The target is a bacterial YdhG-like domain-containing protein.

Target sequence: MELNDFVAQWTEDPAQVKDVFVELKALLETMDDTQIQFNARPGITYSMRGMKASETKRPLFVMVDVIDDDPSDRWLSVCFYGDLITDPEELGDIVPGGLLGEDGHCFDVEEPEIKDYVIARVKEARASLG

Starting binder sequence: MEDRRERRRKIVKRVQRIASGENVTEEDVEELFEMIREFLKEAKKDGLKKERRFLIRLLIHAFPVDEDYENDEKLKLLLRFIRRVR

Folding the sequences together gives this model.
Amino acid sequence: MELNDFVAQWTEDPAQVKDVFVELKALLETMDDTQIQFNARPGITYSMRGMKASETKRPLFVMVDVIDDDPSDRWLSVCFYGDLITDPEELGDIVPGGLLGEDGHCFDVEEPEIKDYVIARVKEARASLG
Amino acid sequence: MEDRRERRRKIVKRVQRIASGENVTEEDVEELFEMIREFLKEAKKDGLKKERRFLIRLLIHAFPVDEDYENDEKLKLLLRFIRRVR
């Protein structure tokens, strides 16, 4: 399953987080030197990963997971390496080993009101990589 | 008496161990089910919804699906544990 197919098939969205996911997708598509990797695991997650294309050590700068254990009630887990972002409103949670074996600084997106805050974090993370 | 930090530390270690381990036994599975049950029981004090999301995220990230996505046993285990959290 490809990313565009997933977005097209996502119809039930009671938490109103699909628009947040789509805006994050559009943001990543407009960033220079950036690739999206998409990993579909139906029933678990659909993972949209922002990668700095020229980076060879740790290219990942954001992991946007759609939590799909209940496809009728999805939410997003948006994770960063903590050294790439700030969290001035302290909305994130540290998950040990939660980002490809390293600690993740993760945000729950369970409603659309956090959208602008998370978008700002994605821009901050990409900028931190130069 | 355990606080949130200690409760989280204990279950993180067990989840990571089971998720990375080879030859996971039914005894290992039953032990983690019991730890999940205890975690959620204690989490009522600290905001059950937030602690459920922490545990779901922990489970999802700990299991090595990216490198071993064709291992149906690890995927089946992950789904069994996630179902217990809901």
């Amino acid at each position: 399953m490809e990313l565009n197919d997933f977005v097209a098939q996502w119809t039930e969205d009671p938490a109103q987080v699909k628009d947040v996911f789509v805006e994050l997708k559009a943001l990543l598509e407009t960033m220079d030197d950036t690739q999206i990797q998409f990993n579909a695991r139906p029933g678990i997650t659909y993972s949209m990963r922002g990668m700095k294309a020229s980076e060879t050590k740790r290219p990942l700068f954001v992991m946007v997971d759609v939590i799909d254990d209940d496809p009728s009630d999805r939410w997003l887990s948006v994770c960063f390496y903590g050294d790439l972002i700030t969290d001035p409103e302290e909305l994130g949670d540290i998950v040990p080993g939660g980002l490809l074996g390293e600690d993740g600084h993760c945000f729950d997106v369970e409603e659309p009101e956090i959208k602008d805050y998370v978008i700002a974090r994605v821009k901050e993370a990409r900028a931190s990589l130069g | 008496m355990e606080d949130r930090r200690e409760r989280r530390r204990k279950i993180v270690k067990r989840v990571q161990r089971i998720a990375s381990g080879e030859n996971v036994t039914e005894e290992d599975v039953e032990e983690l089910f019991e730890m999940i049950r205890e975690f959620l029981k204690e989490a009522k004090k600290d905001g059950l919804k937030k602690e459920r999301r922490f545990l779901i995220r922990l489970l999802i990230h700990a299991f090595p699906v990216d490198e071993d996505y064709e291992n149906d046993e690890k995927l089946k285990l992950l789904l069994r544990f996630i179902r217990r959290v809901r």

All structures and binding effects described here are computed predictions, not experimental observations.

## Mutant 1: positions 75 and 78

The binder receives methionine in place of Leu75 and valine in place of Leu78, two helix 4 residues that rest against target Ile44. The pair is predicted to be deleterious. Met75 keeps the contact but Val78 loses it, probably because valine is too short.

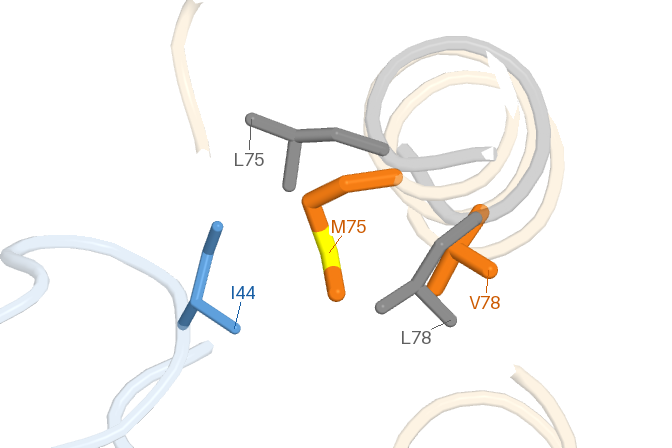
Met75 and Val78 near target Ile44, with old side chains gray, new ones orange and target residues blue. In every panel, a dashed line is a polar contact in that particular model; the text follows the consensus of the predictions, so the two can differ.

## Mutant 2: positions 56 and 57

In helix 3, tryptophan stands in place of Ile56, which touches target Trp75, and glutamine in place of Arg57, which engages target Ser77, Val95, Cys106 and Asp108. The predicted effect is strongly deleterious. No reliable complex emerges, perhaps because glutamine cannot form arginine's salt bridge to Asp108, although tryptophan's bulk may also matter.

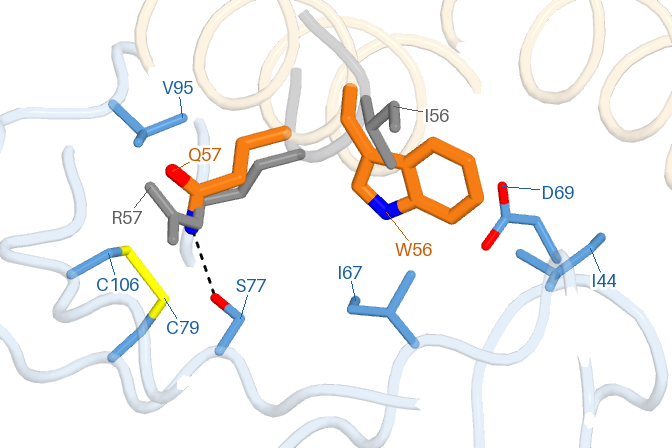
Trp56 and Gln57 with target Ile67, Ser77, Val95 and Cys106.

## Mutant 3: positions 53 and 57

Phenylalanine in place of Arg53 accompanies alanine in place of Arg57. Both helix 3 arginines pair with target Asp108, and Arg53 also meets target Trp75 and Glu110. This mutant is predicted to be highly deleterious. Its placement is uncertain, plausibly because the acidic patch loses two charged partners.

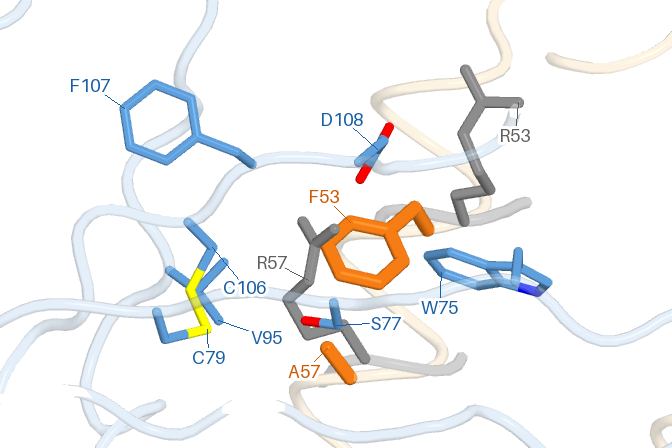
Phe53 and Ala57 with target Trp75, Ser77 and Asp108.

## Mutant 4: positions 53, 57, 60 and 61

The same two substitutions recur, with valine in place of Ile60, which touches target Ile44, Thr45 and Ile67, and leucine in place of His61, which hydrogen-bonds to the backbone of target Gly98. Again the prediction is strongly deleterious. The complex remains undefined, as with the first pair alone, so little is learned about the additions.

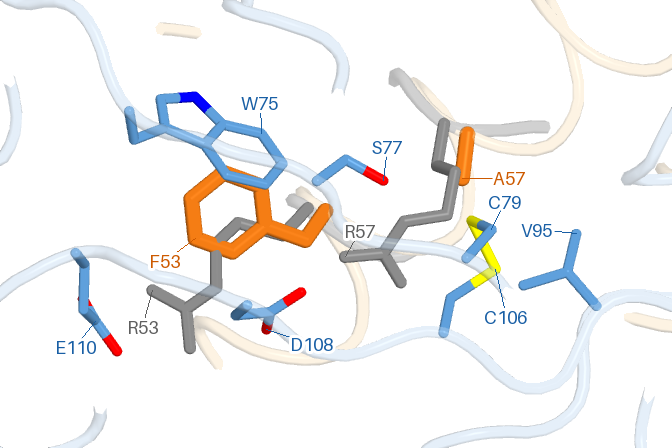
Phe53 and Ala57 with target Trp75, Asp108 and Glu110.

## Mutant 5: position 76

Helix 4 takes alanine in place of Lys76, which has no lasting target contact. The substitution is predicted to be beneficial and enters the baseline. Ala76 sits against target Gly43, binder Phe63 and Asp72 engage target Arg41, and a few hydrophobic contacts lapse elsewhere. A small, uncharged side chain probably lets the helix settle beside this loop and the positive Arg41.

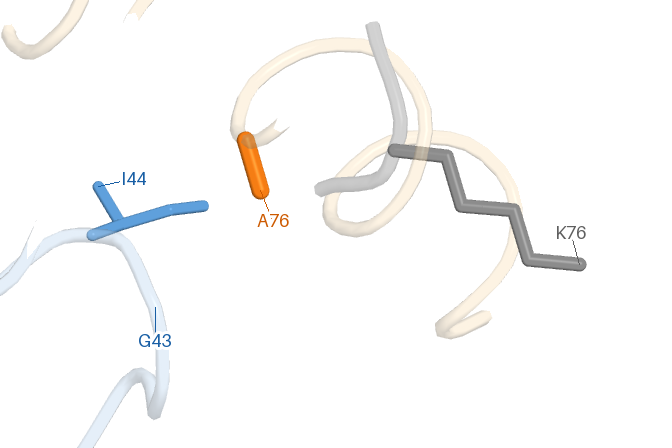
Ala76 beside target Gly43 and Ile44.

## Mutant 6: positions 79 and 83

This mutant has glycine in place of Leu79, which touches target Ile44 and Asp69, and aspartate in place of Arg83, which pairs with target Asp69 and Asp73. The combination is predicted to be severely deleterious. Both positions lose contact and the binder shifts. Glycine may weaken helix 4, while aspartate would be repelled by the acidic loop.

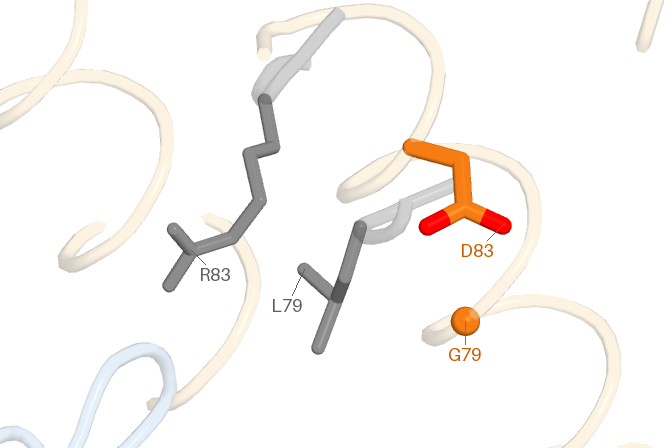
Binder Gly79 and Asp83, with no target residue near enough to draw.

## Mutant 7: positions 53 and 79

Glutamate is introduced in place of Arg53, which contacts target Trp75, Asp108 and Glu110, and phenylalanine in place of Leu79, beside target Ile44 and Asp69. A large deleterious effect is predicted. Phe79 keeps both neighbors, but Glu53 lies close to the two acids, making repulsion the likelier cause.

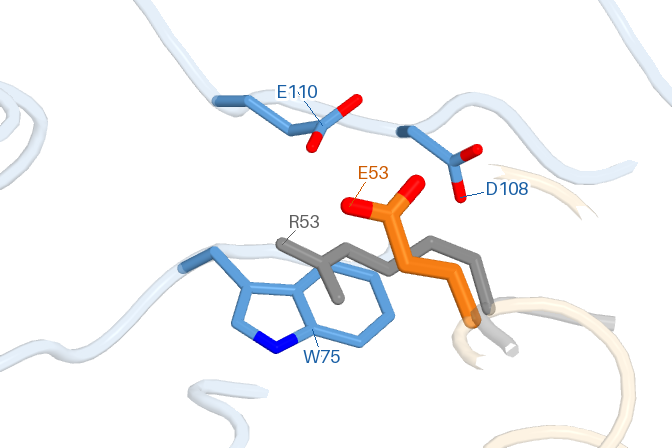
Glu53 with target Trp75, Asp108 and Glu110.

## Mutant 8: position 8

Helix 1 carries tyrosine in place of Arg8, the salt-bridge partner of target Asp93. This single substitution is predicted to be strongly deleterious. Tyrosine finds no stable contact, suggesting that the charge pair helps anchor the helix.

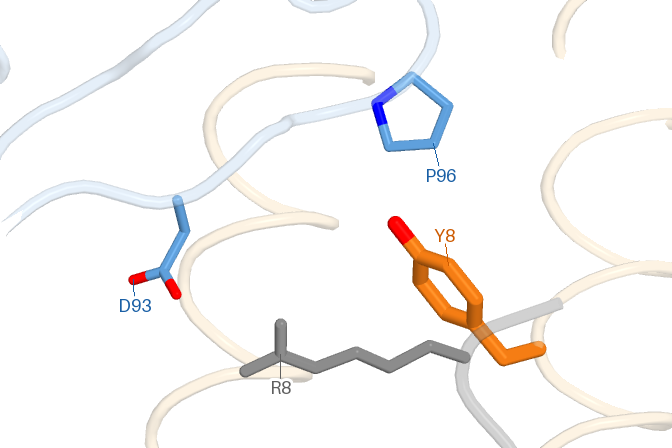
Tyr8 near target Asp93 and Pro96.

## Mutant 9: positions 16, 49, 57 and 75

The binder has asparagine in place of Gln16, which grazes target Pro96, and arginine in place of Lys49, which pairs with target Glu110. It also has phenylalanine in place of Arg57, partner of target Asp108, and alanine in place of Leu75, beside target Ile44. Together they are predicted to be highly deleterious. No dependable arrangement is found, and loss of Arg57 is a likely but unisolated cause.

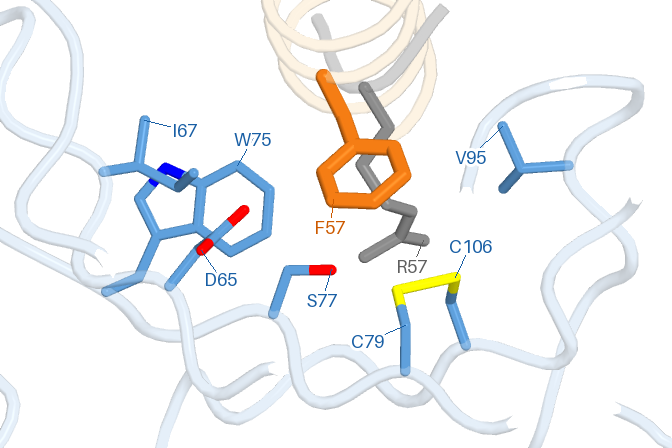
Phe57 with target Ser77, Val95 and Cys106.

## Mutant 10: positions 53 and 69

Asparagine in place of Arg53, which faces target Trp75, Asp108 and Glu110, comes with glutamate in place of Tyr69, a helix 4 residue without steady target contact. The pair is predicted to be beneficial and is carried forward. Asn53 hydrogen-bonds to both acids and still touches Trp75, so a compact neutral donor may suffice here. Glu69 makes no contact but could contribute indirectly.

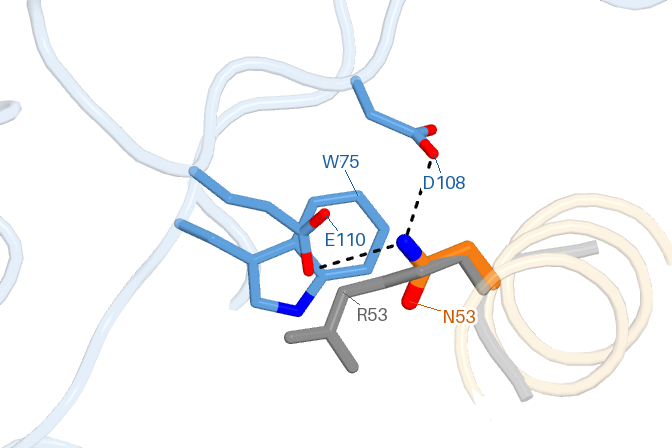
Asn53 with target Trp75, Asp108 and Glu110.

## Mutant 11: positions 56 and 65

Lysine appears in place of Ile56, beside target Trp75, and glutamate in place of Val65, a loop residue with no regular partner. The prediction is beneficial, and both join the baseline. Lys56 forms a salt bridge with target Asp69, while Glu65 hydrogen-bonds to target Asn39 and touches Arg41. Each complements a nearby target charge, so either could explain the gain.

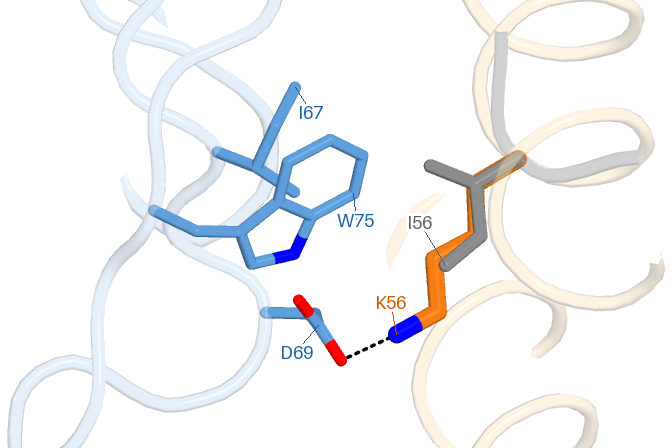
Lys56 with target Ile67, Asp69 and Trp75.

## Mutant 12: positions 60, 61, 64 and 72

Helix 3 takes threonine in place of Ile60, beside target Ile44 and Thr45, and leucine in place of His61, bonded to target Gly98. Serine in place of Pro64 and leucine in place of Asp72 alter residues that respectively brush and pair with target Arg41. The set is predicted to be beneficial and becomes the baseline.

The backbones of Thr60 and Ser64 hydrogen-bond to target Arg41 and Arg49, respectively. Leu61 lies against target Val95 and Gly98, and Leu72 against Arg41 and Ile44. These nonpolar contacts and backbone bonds may outweigh the lost salt bridge, though no substitution can be credited individually.

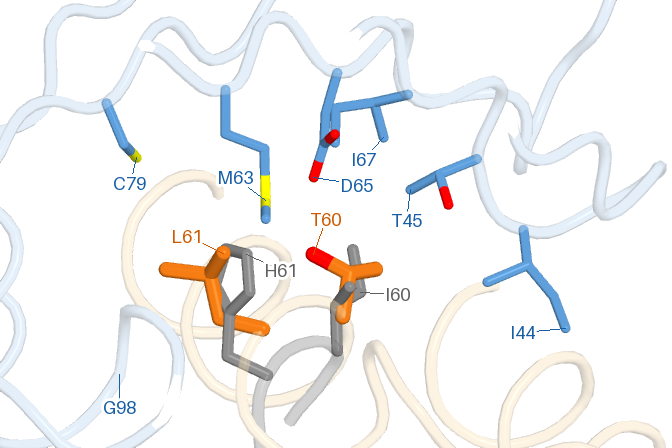
Thr60 and Leu61 with target Ile44, Thr45 and Gly98.

## Mutant 13: positions 14 and 53

Lysine in place of Arg14, which makes no steady contact, accompanies arginine in place of Asn53, the hydrogen-bond donor to target Asp108 and Glu110. The outcome is predicted to be strongly deleterious. Arg53 pairs with Glu110 but leaves Asp108, hinting that asparagine fits this site better.

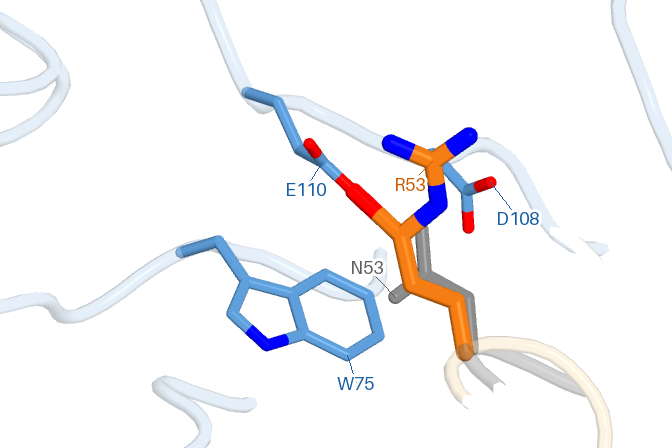
Arg53 with target Trp75, Asp108 and Glu110.

## Mutant 14: positions 53 and 57

Arginine in place of Asn53 is now combined with valine in place of Arg57, both neighbors of target Asp108. Arg57 also bonds to target Ser77 and the Phe107 backbone. The predicted result is severely deleterious. Arg53 pairs with Asp108, but Val57 only skims target Val95, and the binder shifts and loses its backbone bonds to target Arg41. Arg53 apparently cannot stand in for Arg57.

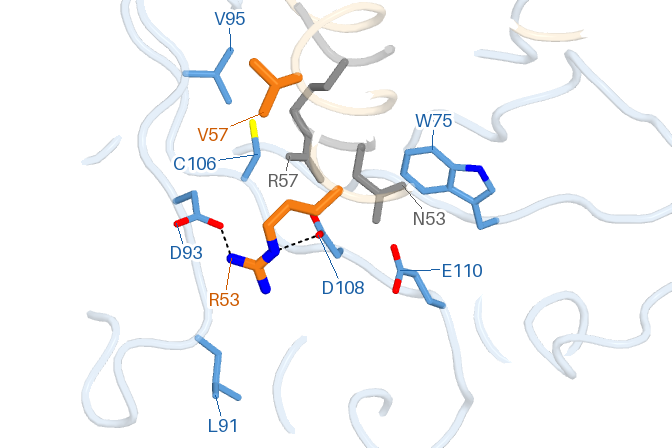
Arg53 and Val57 with target Trp75, Val95 and Asp108.

## Mutant 15: positions 46 and 54

Helix 3 has glutamate in place of Asp46, which lacks a target partner, and leucine in place of Phe54, which touches target Val95. This pair is predicted to be highly deleterious. The binder cannot be placed reliably. The aromatic ring may matter, but its one contact hardly explains so large an effect.

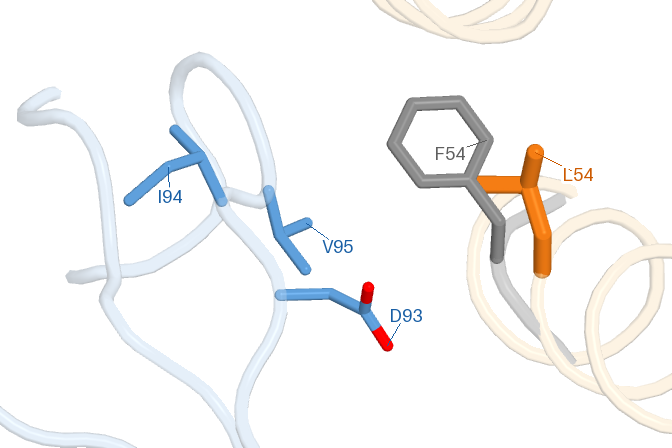
Leu54 with target Asp93, Ile94 and Val95.

## Mutant 16: positions 54, 56, 57 and 79

The substitutions are lysine in place of Phe54, arginine in place of Lys56, valine in place of Arg57 and asparagine in place of Leu79. The old residues contact target Val95, Asp69, Asp108 and Ile44, respectively, among others. A strongly deleterious effect is predicted. No trustworthy complex results, plausibly because two hydrophobic residues and Arg57 disappear together.

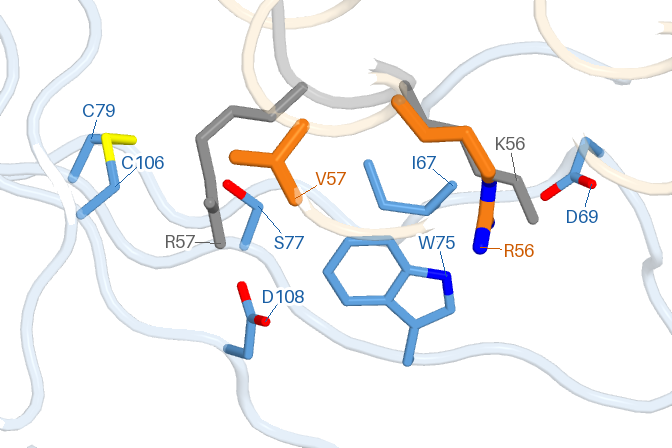
Arg56 and Val57 with target Asp69, Trp75 and Asp108.

## Mutant 17: positions 9 and 53

The binder receives aspartate in place of Arg9, which has no steady contact, and arginine in place of Asn53, bonded to target Asp108 and Glu110. The mutant is predicted to be highly deleterious. Arg53 pairs only with Glu110, and binder Lys49 loses its bridge to that residue, possibly through competition. The recurring losses point toward Arg53, although it is never restored alone.

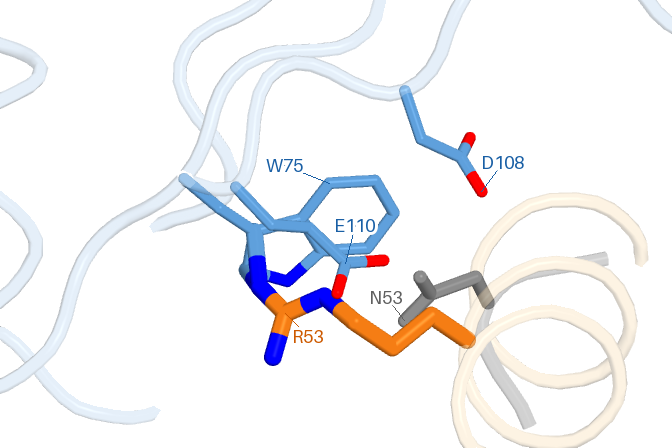
Arg53 beside target Trp75, Asp108 and Glu110.

## What the predictions favor

The best design is mutant 12, which also carries the substitutions of mutants 5, 10 and 11. It is predicted to bind far better than the starting design, through a confidently modelled interface.

Final binder sequence: MEDRRERRRKIVKRVQRIASGENVTEEDVEELFEMIREFLKEAKKDGLKKERNFLKRLLTLAFSEDEDEENLEKLALLLRFIRRVR

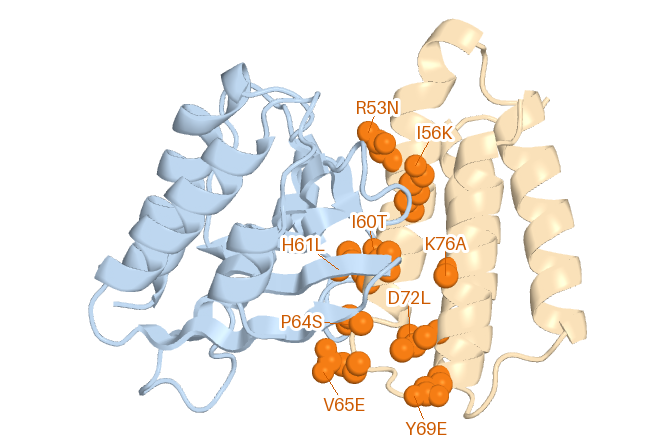
The final complex, with the target pale blue, the binder pale orange and substituted side chains as orange spheres.

The predictions favor positive binder residues opposite the target's acids: Arg8 at Asp93, Lys49 at Glu110, Lys56 and Arg83 at Asp69, and Arg57 at Asp108. Position 53 appears to prefer a compact hydrogen-bond donor, asparagine.

Hydrophobic binder residues suit the nonpolar patches, with Phe54 and Leu61 at target Val95 and leucines 72, 75 and 79 around target Ile44. A small residue is favored at position 76, beside target Gly43. Target Arg41 and Arg49 are met by the binder backbone at positions 60, 63 and 64, and by Glu65, which pairs with Arg49 in the final model.

The predictions argue against losing Arg8, placing acids at 53 or 83, and trimming the hydrophobic residues that face the target. Every mutant lacking Arg57 is also predicted to be strongly deleterious, although each carries other substitutions.